Editing a minibinder against a SnoaL-like protein

The target was a SnoaL-like protein from Geodermatophilus.

Target sequence: MTVSEQHDPVAAYGAAWLATDEQDRRALLARAWAPDGVYCDPLDLVTGREALAAHIAATQASLAGGRVEVTGEPTRHHDSALFHWRITDASGATVLTGLDVVQFDDAGRIRRLTGFFDDAPAAS

Starting binder: SDEEIRREIERLIREAREKFSDFPGVLERAVELIEELFSLEAQEALLRKMLTMGRDEFEELASILERAARGSPQEILRINVNIVKKYLGV

This is the structural model for those sequences.
């Protein structure tokens, strides 16, 4: 883990989606996520670190060896950031992409995340 | 290890074939979908949970798996996550 990952809440959040050990994931979310932070995407709305950790674990279980990865550099201004992400299957093929908009609390942790999915046939 | 989990999955499938011998087509399809859609650890957990099900609950799970298999990537993800949360308590 680099110094950048230790102090960057978006990097810590992304690492939580890659962690397979529950203790490691909880530690990463304690750094990245406000205690009462709200995760909202088209599929679910969960509040707090424990519910988010459970949601991440359930998503990982549902990917048949796939991964959820933050891609590229986040765009940031004031208390907000936008970053893109990708879900890949076990072969490494992209199955879903999207973006998240996050807002930070005064401690620099994510207090709200709003996610949006790109549907494969929606491009045109 | 992955090898140990795979051996346990094979054992659980054999037990499921015995328990659901009245529905062999439905069972084999459900097993195929579980293996296709879930991580190795979740496959084991779902199969173990399936052995505790009565007929109605088993048929409900099989129906949900069929809907997932026909969905868009977003719909597959939503359904699979809900299966894990409902049946595995995550």
């Amino acid at each position: 883990m680099t110094v950048s990952e230790q102090h960057d809440p978006v990097a810590a959040y992304g690492a939580a989606w890659l962690a397979t050990d529950e203790q490691d994931r909880r530690a990463l979310l304690a750094r990245a996520w406000a205690p009462d932070g709200v995760y909202c995407d088209p599929l679910d709305l969960v509040t707090g670190r424990e519910a988010l950790a459970a949601h991440i674990a359930a998503t990982q279980a549902s990917l048949a060896g796939g991964r959820v990865e933050v891609t590229g550099e986040p765009t940031r201004h004031h208390d907000s950031a936008l970053f893109h992400w990708r879900i890949t299957d076990a072969s490494g093929a992209t199955v879903l992409t999207g973006l998240d908009v996050v807002q930070f609390d005064d401690a620099g942790r994510i207090r709200r995340l709003t996610g949006f999915f790109d549907d494969a046939p929606a491009a045109s | 290890s992955d090898e140990e989990i795979r051996r346990e999955i094979e054992r659980l499938i054999r037990e499921a074939r015995e328990k659901f011998s009245d529905f062999p087509g439905v069972l084999e399809r459900a097993v195929e979908l579980i293996e296709e859609l879930f991580s190795l650890e979740a496959q084991e957990a779902l199969l173990r949970k399936m052995l505790t099900m009565g007929r109605d609950e088993f048929e409900e799970l099989a129906s949900i798996l069929e809907r997932a298999a026909r969905g868009s990537p977003q719909e597959i993800l939503r359904i699979n996550v809900n299966i894990v949360k409902k049946y595995l308590g995550v």

All structures and effects on binding described here were computed, and none has been tested experimentally.

Step 1. The binder edits were A16->L/Q74->R. A16, in the first helix, had no lasting target contact, while Q74, in the fifth, lay against target F117. Per the model, the pair probably impaired recognition of the target. L16 made no steady contact either, and R74 kept F117 and added a salt bridge to target D119. The contacts did not explain the loss, and neither edit could be singled out.

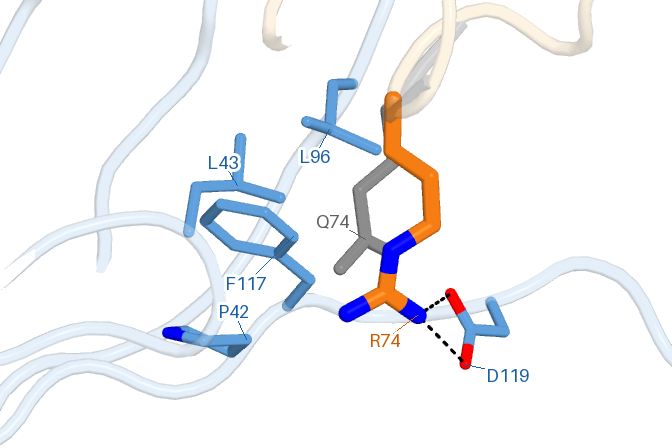
Q74->R near target F117 and D119, with the old side chain gray, the new one orange and target residues blue. The close-ups each come from a single predicted structure, whose polar contacts are dashed; the description keeps to bonds found in a majority of the models.

Step 2. F38->H changed a binder loop residue that rested on target S62. It was predicted to impair binding severely. The variant could not be placed reliably on the target, suggesting that a smaller, more polar ring could not stand in for phenylalanine.

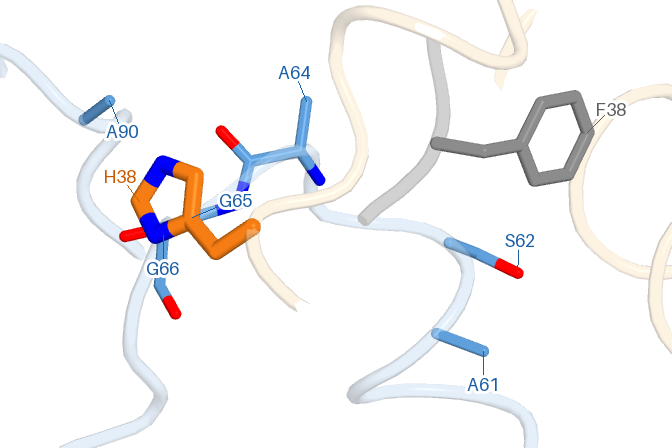
F38->H overlaid on the earlier pose, near target A61, S62 and A64.

Step 3. V90->M changed the binder's last residue, which sat against A54, A57 and A58 of a target helix. Here, predicted binding got better, and the variant became the baseline. M90 kept A57 and A58 but left A54, while binder S39 gained a backbone hydrogen bond with target L63. A long, flexible hydrophobic side chain may have settled more easily over this flat alanine patch.

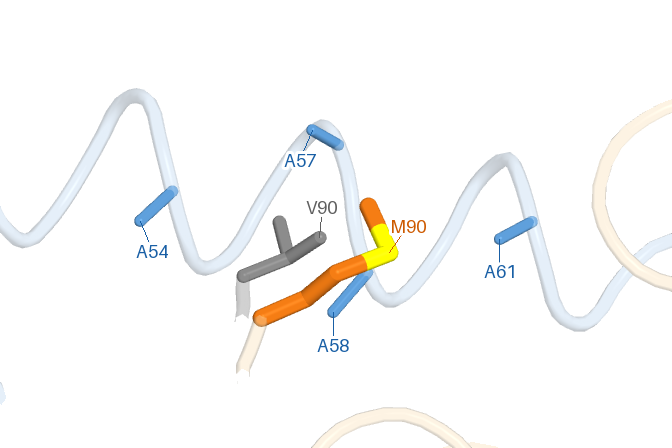
V90->M beside target A54, A57, A58 and A61.

Step 4. N80->S shortened a residue in the binder's fifth helix that touched target S62 and hydrogen-bonded to it through its own backbone. We would expect this variant to bind far more weakly than the baseline. No dependable pose emerged. Since serine retains the backbone group, the asparagine side chain itself seemed to matter.

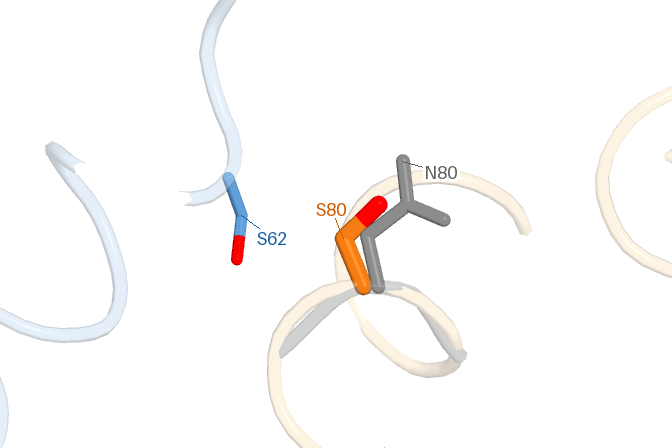
N80->S overlaid on the earlier pose, beside target S62.

Step 5. L77->V/V81->I altered successive turns of that binder helix. L77 leaned on target L43, and V81 touched target A58 and T59, with its backbone hydrogen-bonded to S62. The computed verdict was strongly detrimental. The model found no convincing placement. Both new residues were hydrophobic, so shape was a plausible problem, though their effects could not be separated.

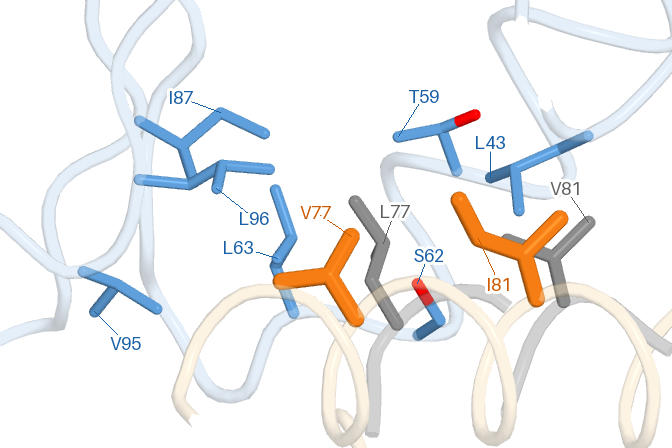
L77->V/V81->I near target L43, T59, S62 and L63.

Step 6. F38->A/L77->M replaced the binder ring on target S62 and the leucine on target L43. This variant's binding was predicted to be much weaker than the baseline's. Its pose was again uncertain. Losing the ring might have been enough, given step 2, but methionine was never tried alone at 77.

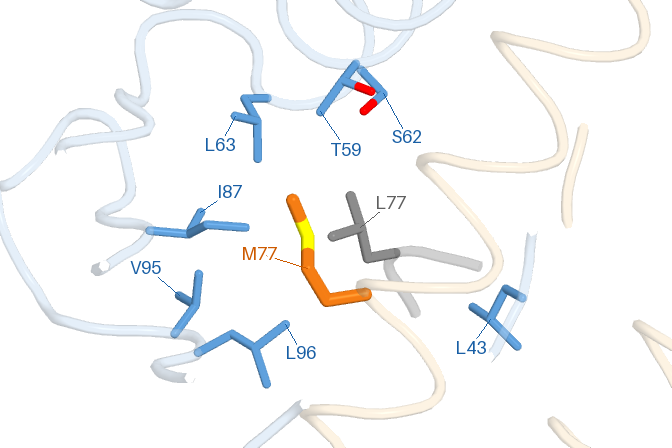
L77->M near target L43, L63 and I87.

Step 7. In L37->E/L77->Y, binder L37, in the second helix, had only grazed target S62, L63 and A64, while L77 had rested on L43. According to the model, the pair probably impaired recognition badly. E37 remained peripheral. Y77 reached target L43, T59, I87 and F117, and binder V84 met S62, but binder N80 lost its hold on S62 and S39 its bond to L63. The bulky ring may have displaced these anchors, or the new charge may have unsettled the binder.

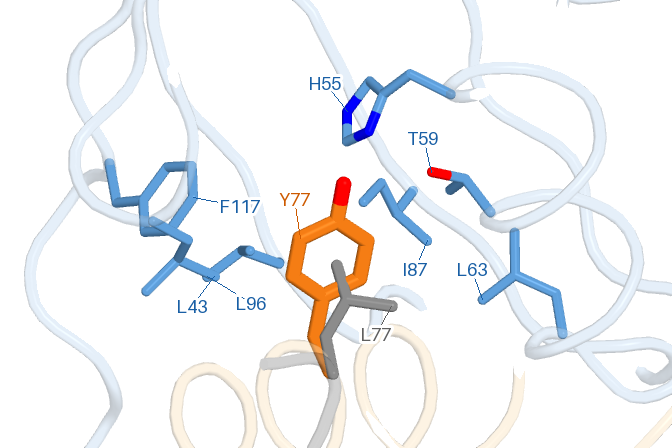
L77->Y among target L43, T59, I87 and F117.

Step 8. E36->R/S39->A changed a binder helix residue that brushed target A64 and a loop residue that touched A61 and made backbone hydrogen bonds with A61 and L63. The pair was predicted to improve binding, and both edits joined the baseline. R36 still only brushed A64, and A39 kept the A61 contacts without the L63 bond. Binder N80 gained a hydrogen bond to the backbone of target S62, while V81 came away from target A58 and T59. A subtle reseating may have helped, but neither edit could be credited alone.

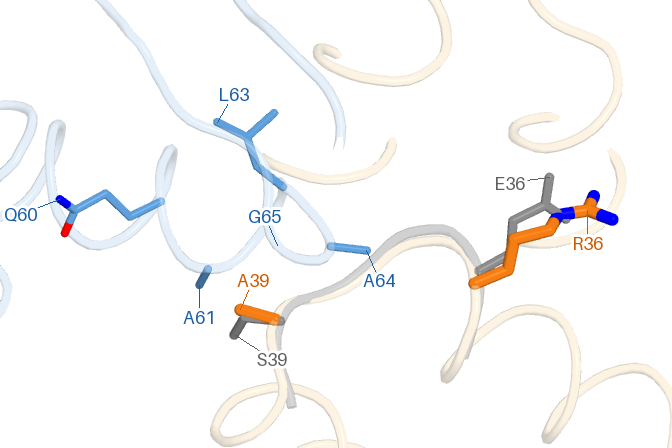
E36->R/S39->A near target A61, L63 and A64.

Step 9. F38->Y added a hydroxyl to the binder ring lying on target S62. With this edit, modeled binding got much worse. Y38 still touched S62, so the contacts offered no explanation. The ring's surroundings may have had no room or partner for a polar group.

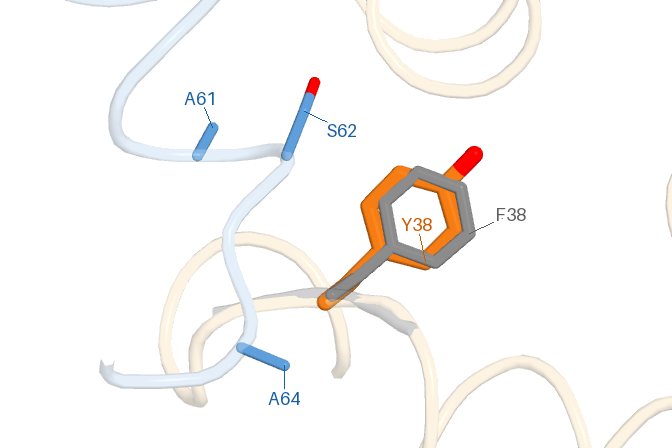
F38->Y beside target A61, S62 and A64.

Step 10. F38->H was tried on the updated baseline, where the phenylalanine still met target S62. We would expect binding far below the baseline's. As in step 2, there was no trustworthy pose, so the edits accepted since had apparently not relaxed the need for phenylalanine.

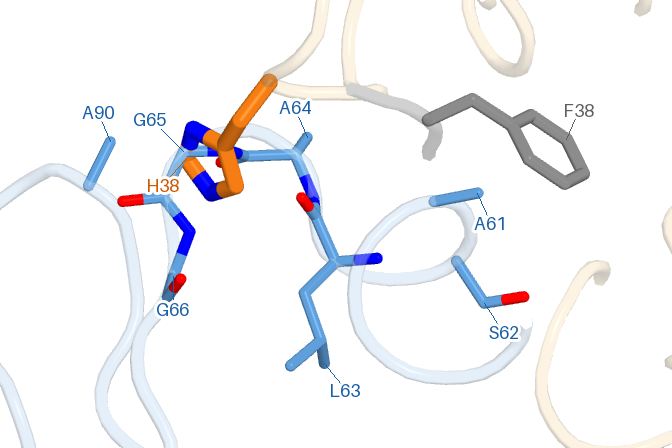
F38->H superimposed on the baseline pose, near target S62, L63 and A64.

Step 11. T52->S/N80->S combined an edit in the binder's third helix, which had no steady target contact at T52, with one at N80, which now touched target S62 and made two hydrogen bonds to it. The prediction came out detrimental. S52 stayed out of contact, and S80 kept only the bond from its own backbone. Binder V81 regained target T59, but Q74 lost target L96 and D118, and M90 lost A61. Serine was probably too short to grip S62, although T52->S could have contributed.

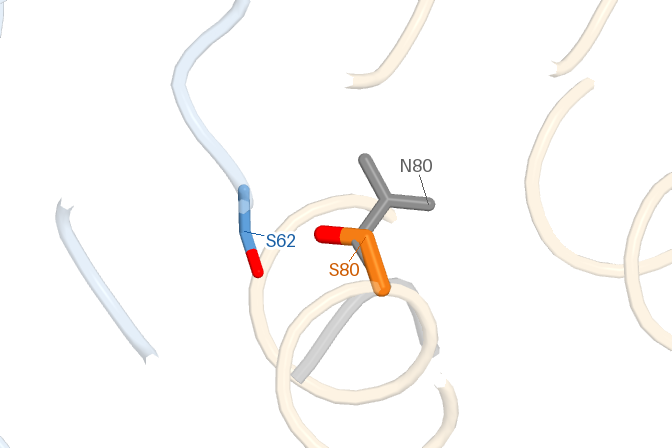
N80->S beside target S62.

Step 12. F38->D put a carboxylate in place of the binder ring on target S62. Binding of this variant was computed to be far weaker than the baseline's. It had no well-defined pose. A small, charged residue presumably supplied none of the ring's nonpolar packing.

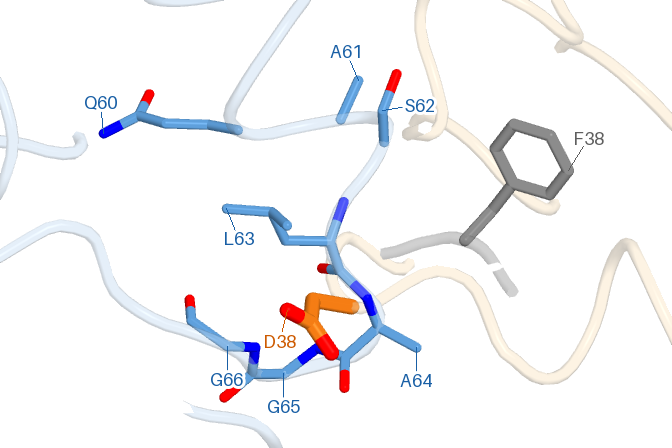
F38->D overlaid on the earlier pose, near target A61, S62 and L63.

Step 13. L37->Q changed the binder leucine that skimmed target S62, L63 and A64. In the model, it probably did serious harm to recognition. Q37 made no steady contact and the binder shifted, with Q74 losing target L96 and D118, and N80 its bond to the S62 backbone. Together with step 7, this suggested that L37 supported the binding surface through hydrophobic packing within the binder.

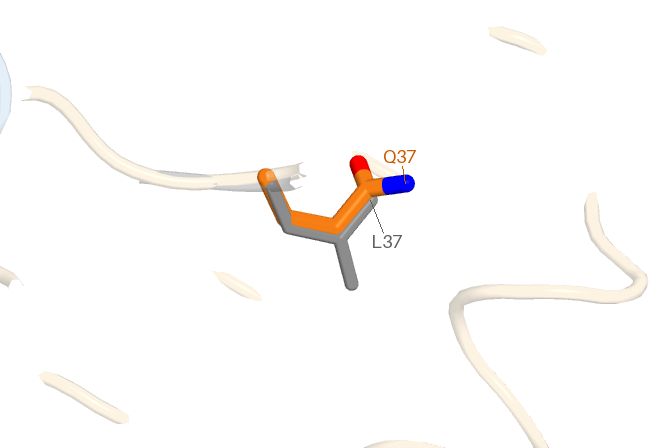
L37->Q with the old binder overlaid on the new pose and no target residue near enough to show.

Step 14. V81->K changed a binder residue whose only remaining contact was a backbone hydrogen bond to target S62. The edit was predicted to improve binding, and it was carried forward. K81 kept that bond and added a salt bridge to target D44 and hydrogen bonds to H55 and T59. Lysine's reach into this polar cluster apparently outweighed the loss of binder F38's packing on S62, N80's backbone bond to S62 and V84's contact with target A58.

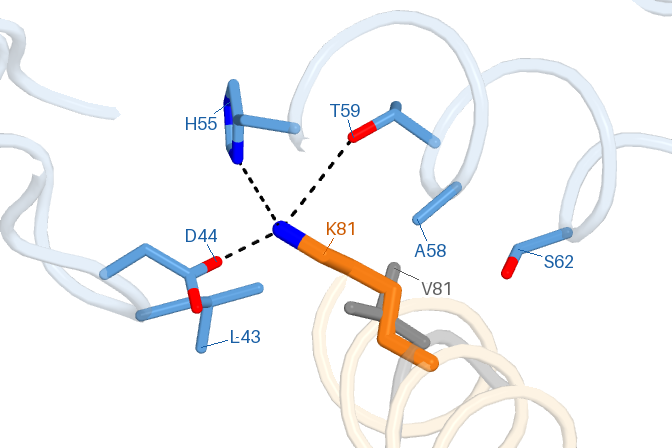
V81->K among target D44, H55, T59 and S62.

Step 15. F38->G removed a binder side chain that by now only grazed target A61 through A64. Predicted binding got far worse, and no reliable pose was found. Such dependence on a residue with so little target contact suggested that F38 held the binder's loop in shape, a role flexible glycine would fill poorly.

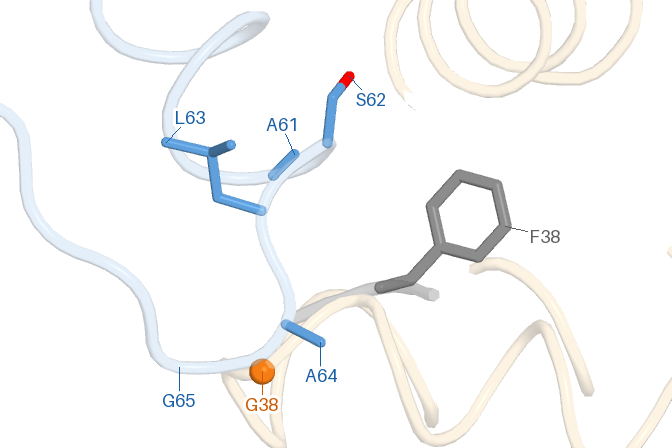
F38->G overlaid on the earlier pose, near target A61 through G65.

Step 16. A39->F enlarged a binder loop residue that touched target A61 and, in this baseline, made backbone hydrogen bonds with both A61 and L63. We would expect much weaker binding than the baseline's. F39 lay on target Q60 and A61 and kept the L63 bond, but lost the bond to A61. Its bulk probably hindered the close backbone approach that serine and alanine allowed.

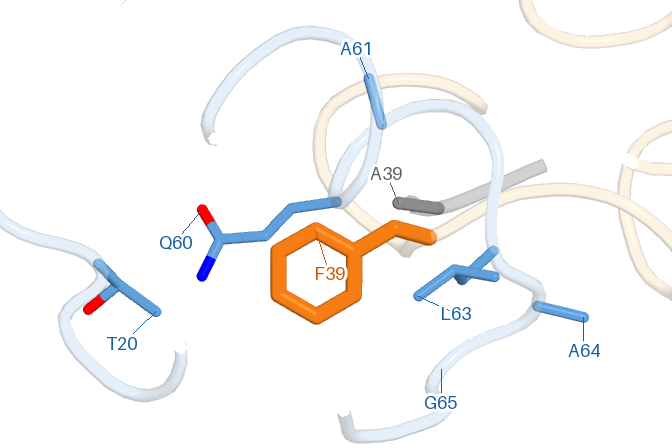
A39->F beside target Q60, A61 and L63.

Step 17. K81->I replaced the binder lysine that engaged target D44, H55 and T59. The model's verdict was detrimental. I81 touched A58 and T59 and kept the backbone bond to S62, and the binder F38, N80 and V84 contacts lost in step 14 returned. They apparently did not make up for lysine's salt bridge and hydrogen bonds.

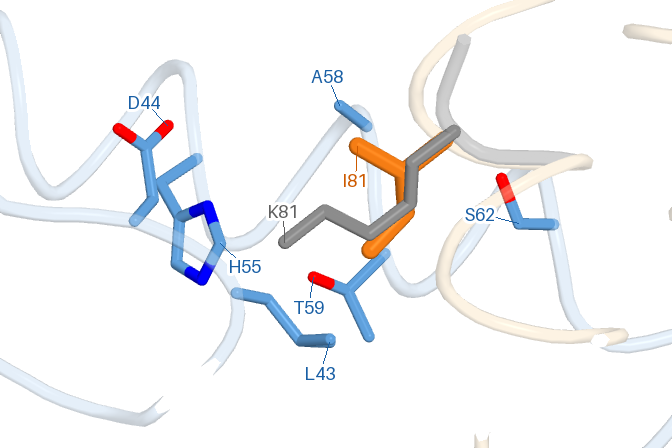
K81->I near target D44, H55, A58 and T59.

Step 18. L77->I swapped the binder leucine on target L43 for its isomer. This variant's predicted binding was weaker than the baseline's. I77 touched target L63 instead of L43. With size and hydrophobicity essentially unchanged, the position of the branch probably mattered, for the fit or for the helix.

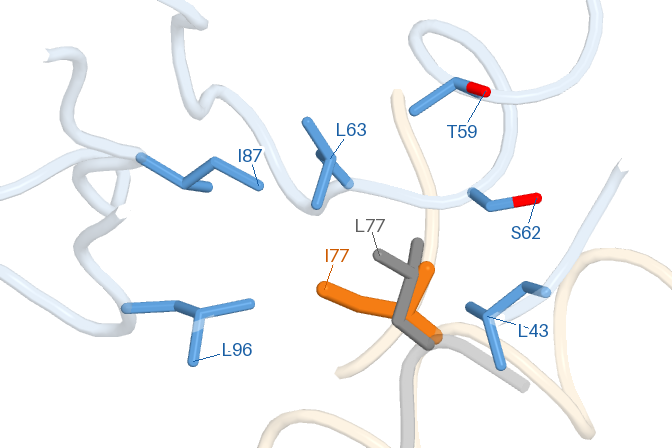
L77->I near target L43 and L63.

The best design was the one from step 14, carrying E36->R/S39->A/V81->K/V90->M. It had a confidently modeled interface and was predicted to bind far better than the starting binder.

Final binder: SDEEIRREIERLIREAREKFSDFPGVLERAVELIERLFALEAQEALLRKMLTMGRDEFEELASILERAARGSPQEILRINKNIVKKYLGM

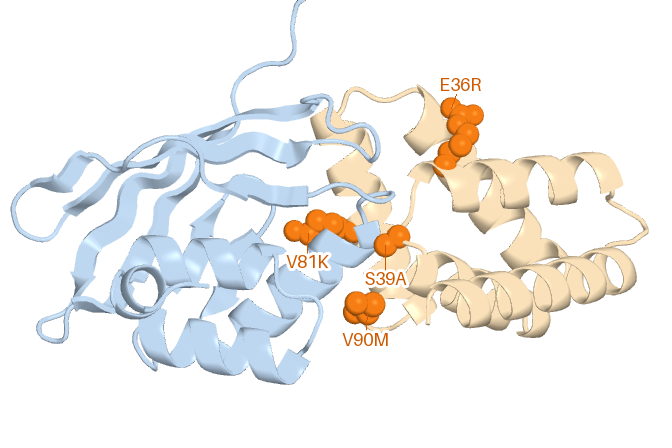
The final complex, with the target pale blue, the binder pale orange and side chains that differ from the start as orange spheres.

The predictions favored a binder that gripped the target's helix end and loop at A61, S62 and L63, using the backbone of a small residue at binder position 39 and an asparagine at 80. They favored lysine at 81 for the polar cluster of target D44, H55 and T59, methionine at 90 over target A57, A58 and A61, and leucine at 77 against target L43. Binder A42, P73, Q74 and R78 completed the interface on target A61, V95/L96, F117 and L43, respectively.

The models also favored keeping binder L37 and F38, which probably supported the binding loop despite little direct contact. Changes to avoid were polar residues at 37, every replacement tried at 38, a bulky ring at 39, serine at 80 and a return to branched hydrophobic residues at 81. No variant that replaced L77 was predicted to help, even when the new side chain touched more of the target.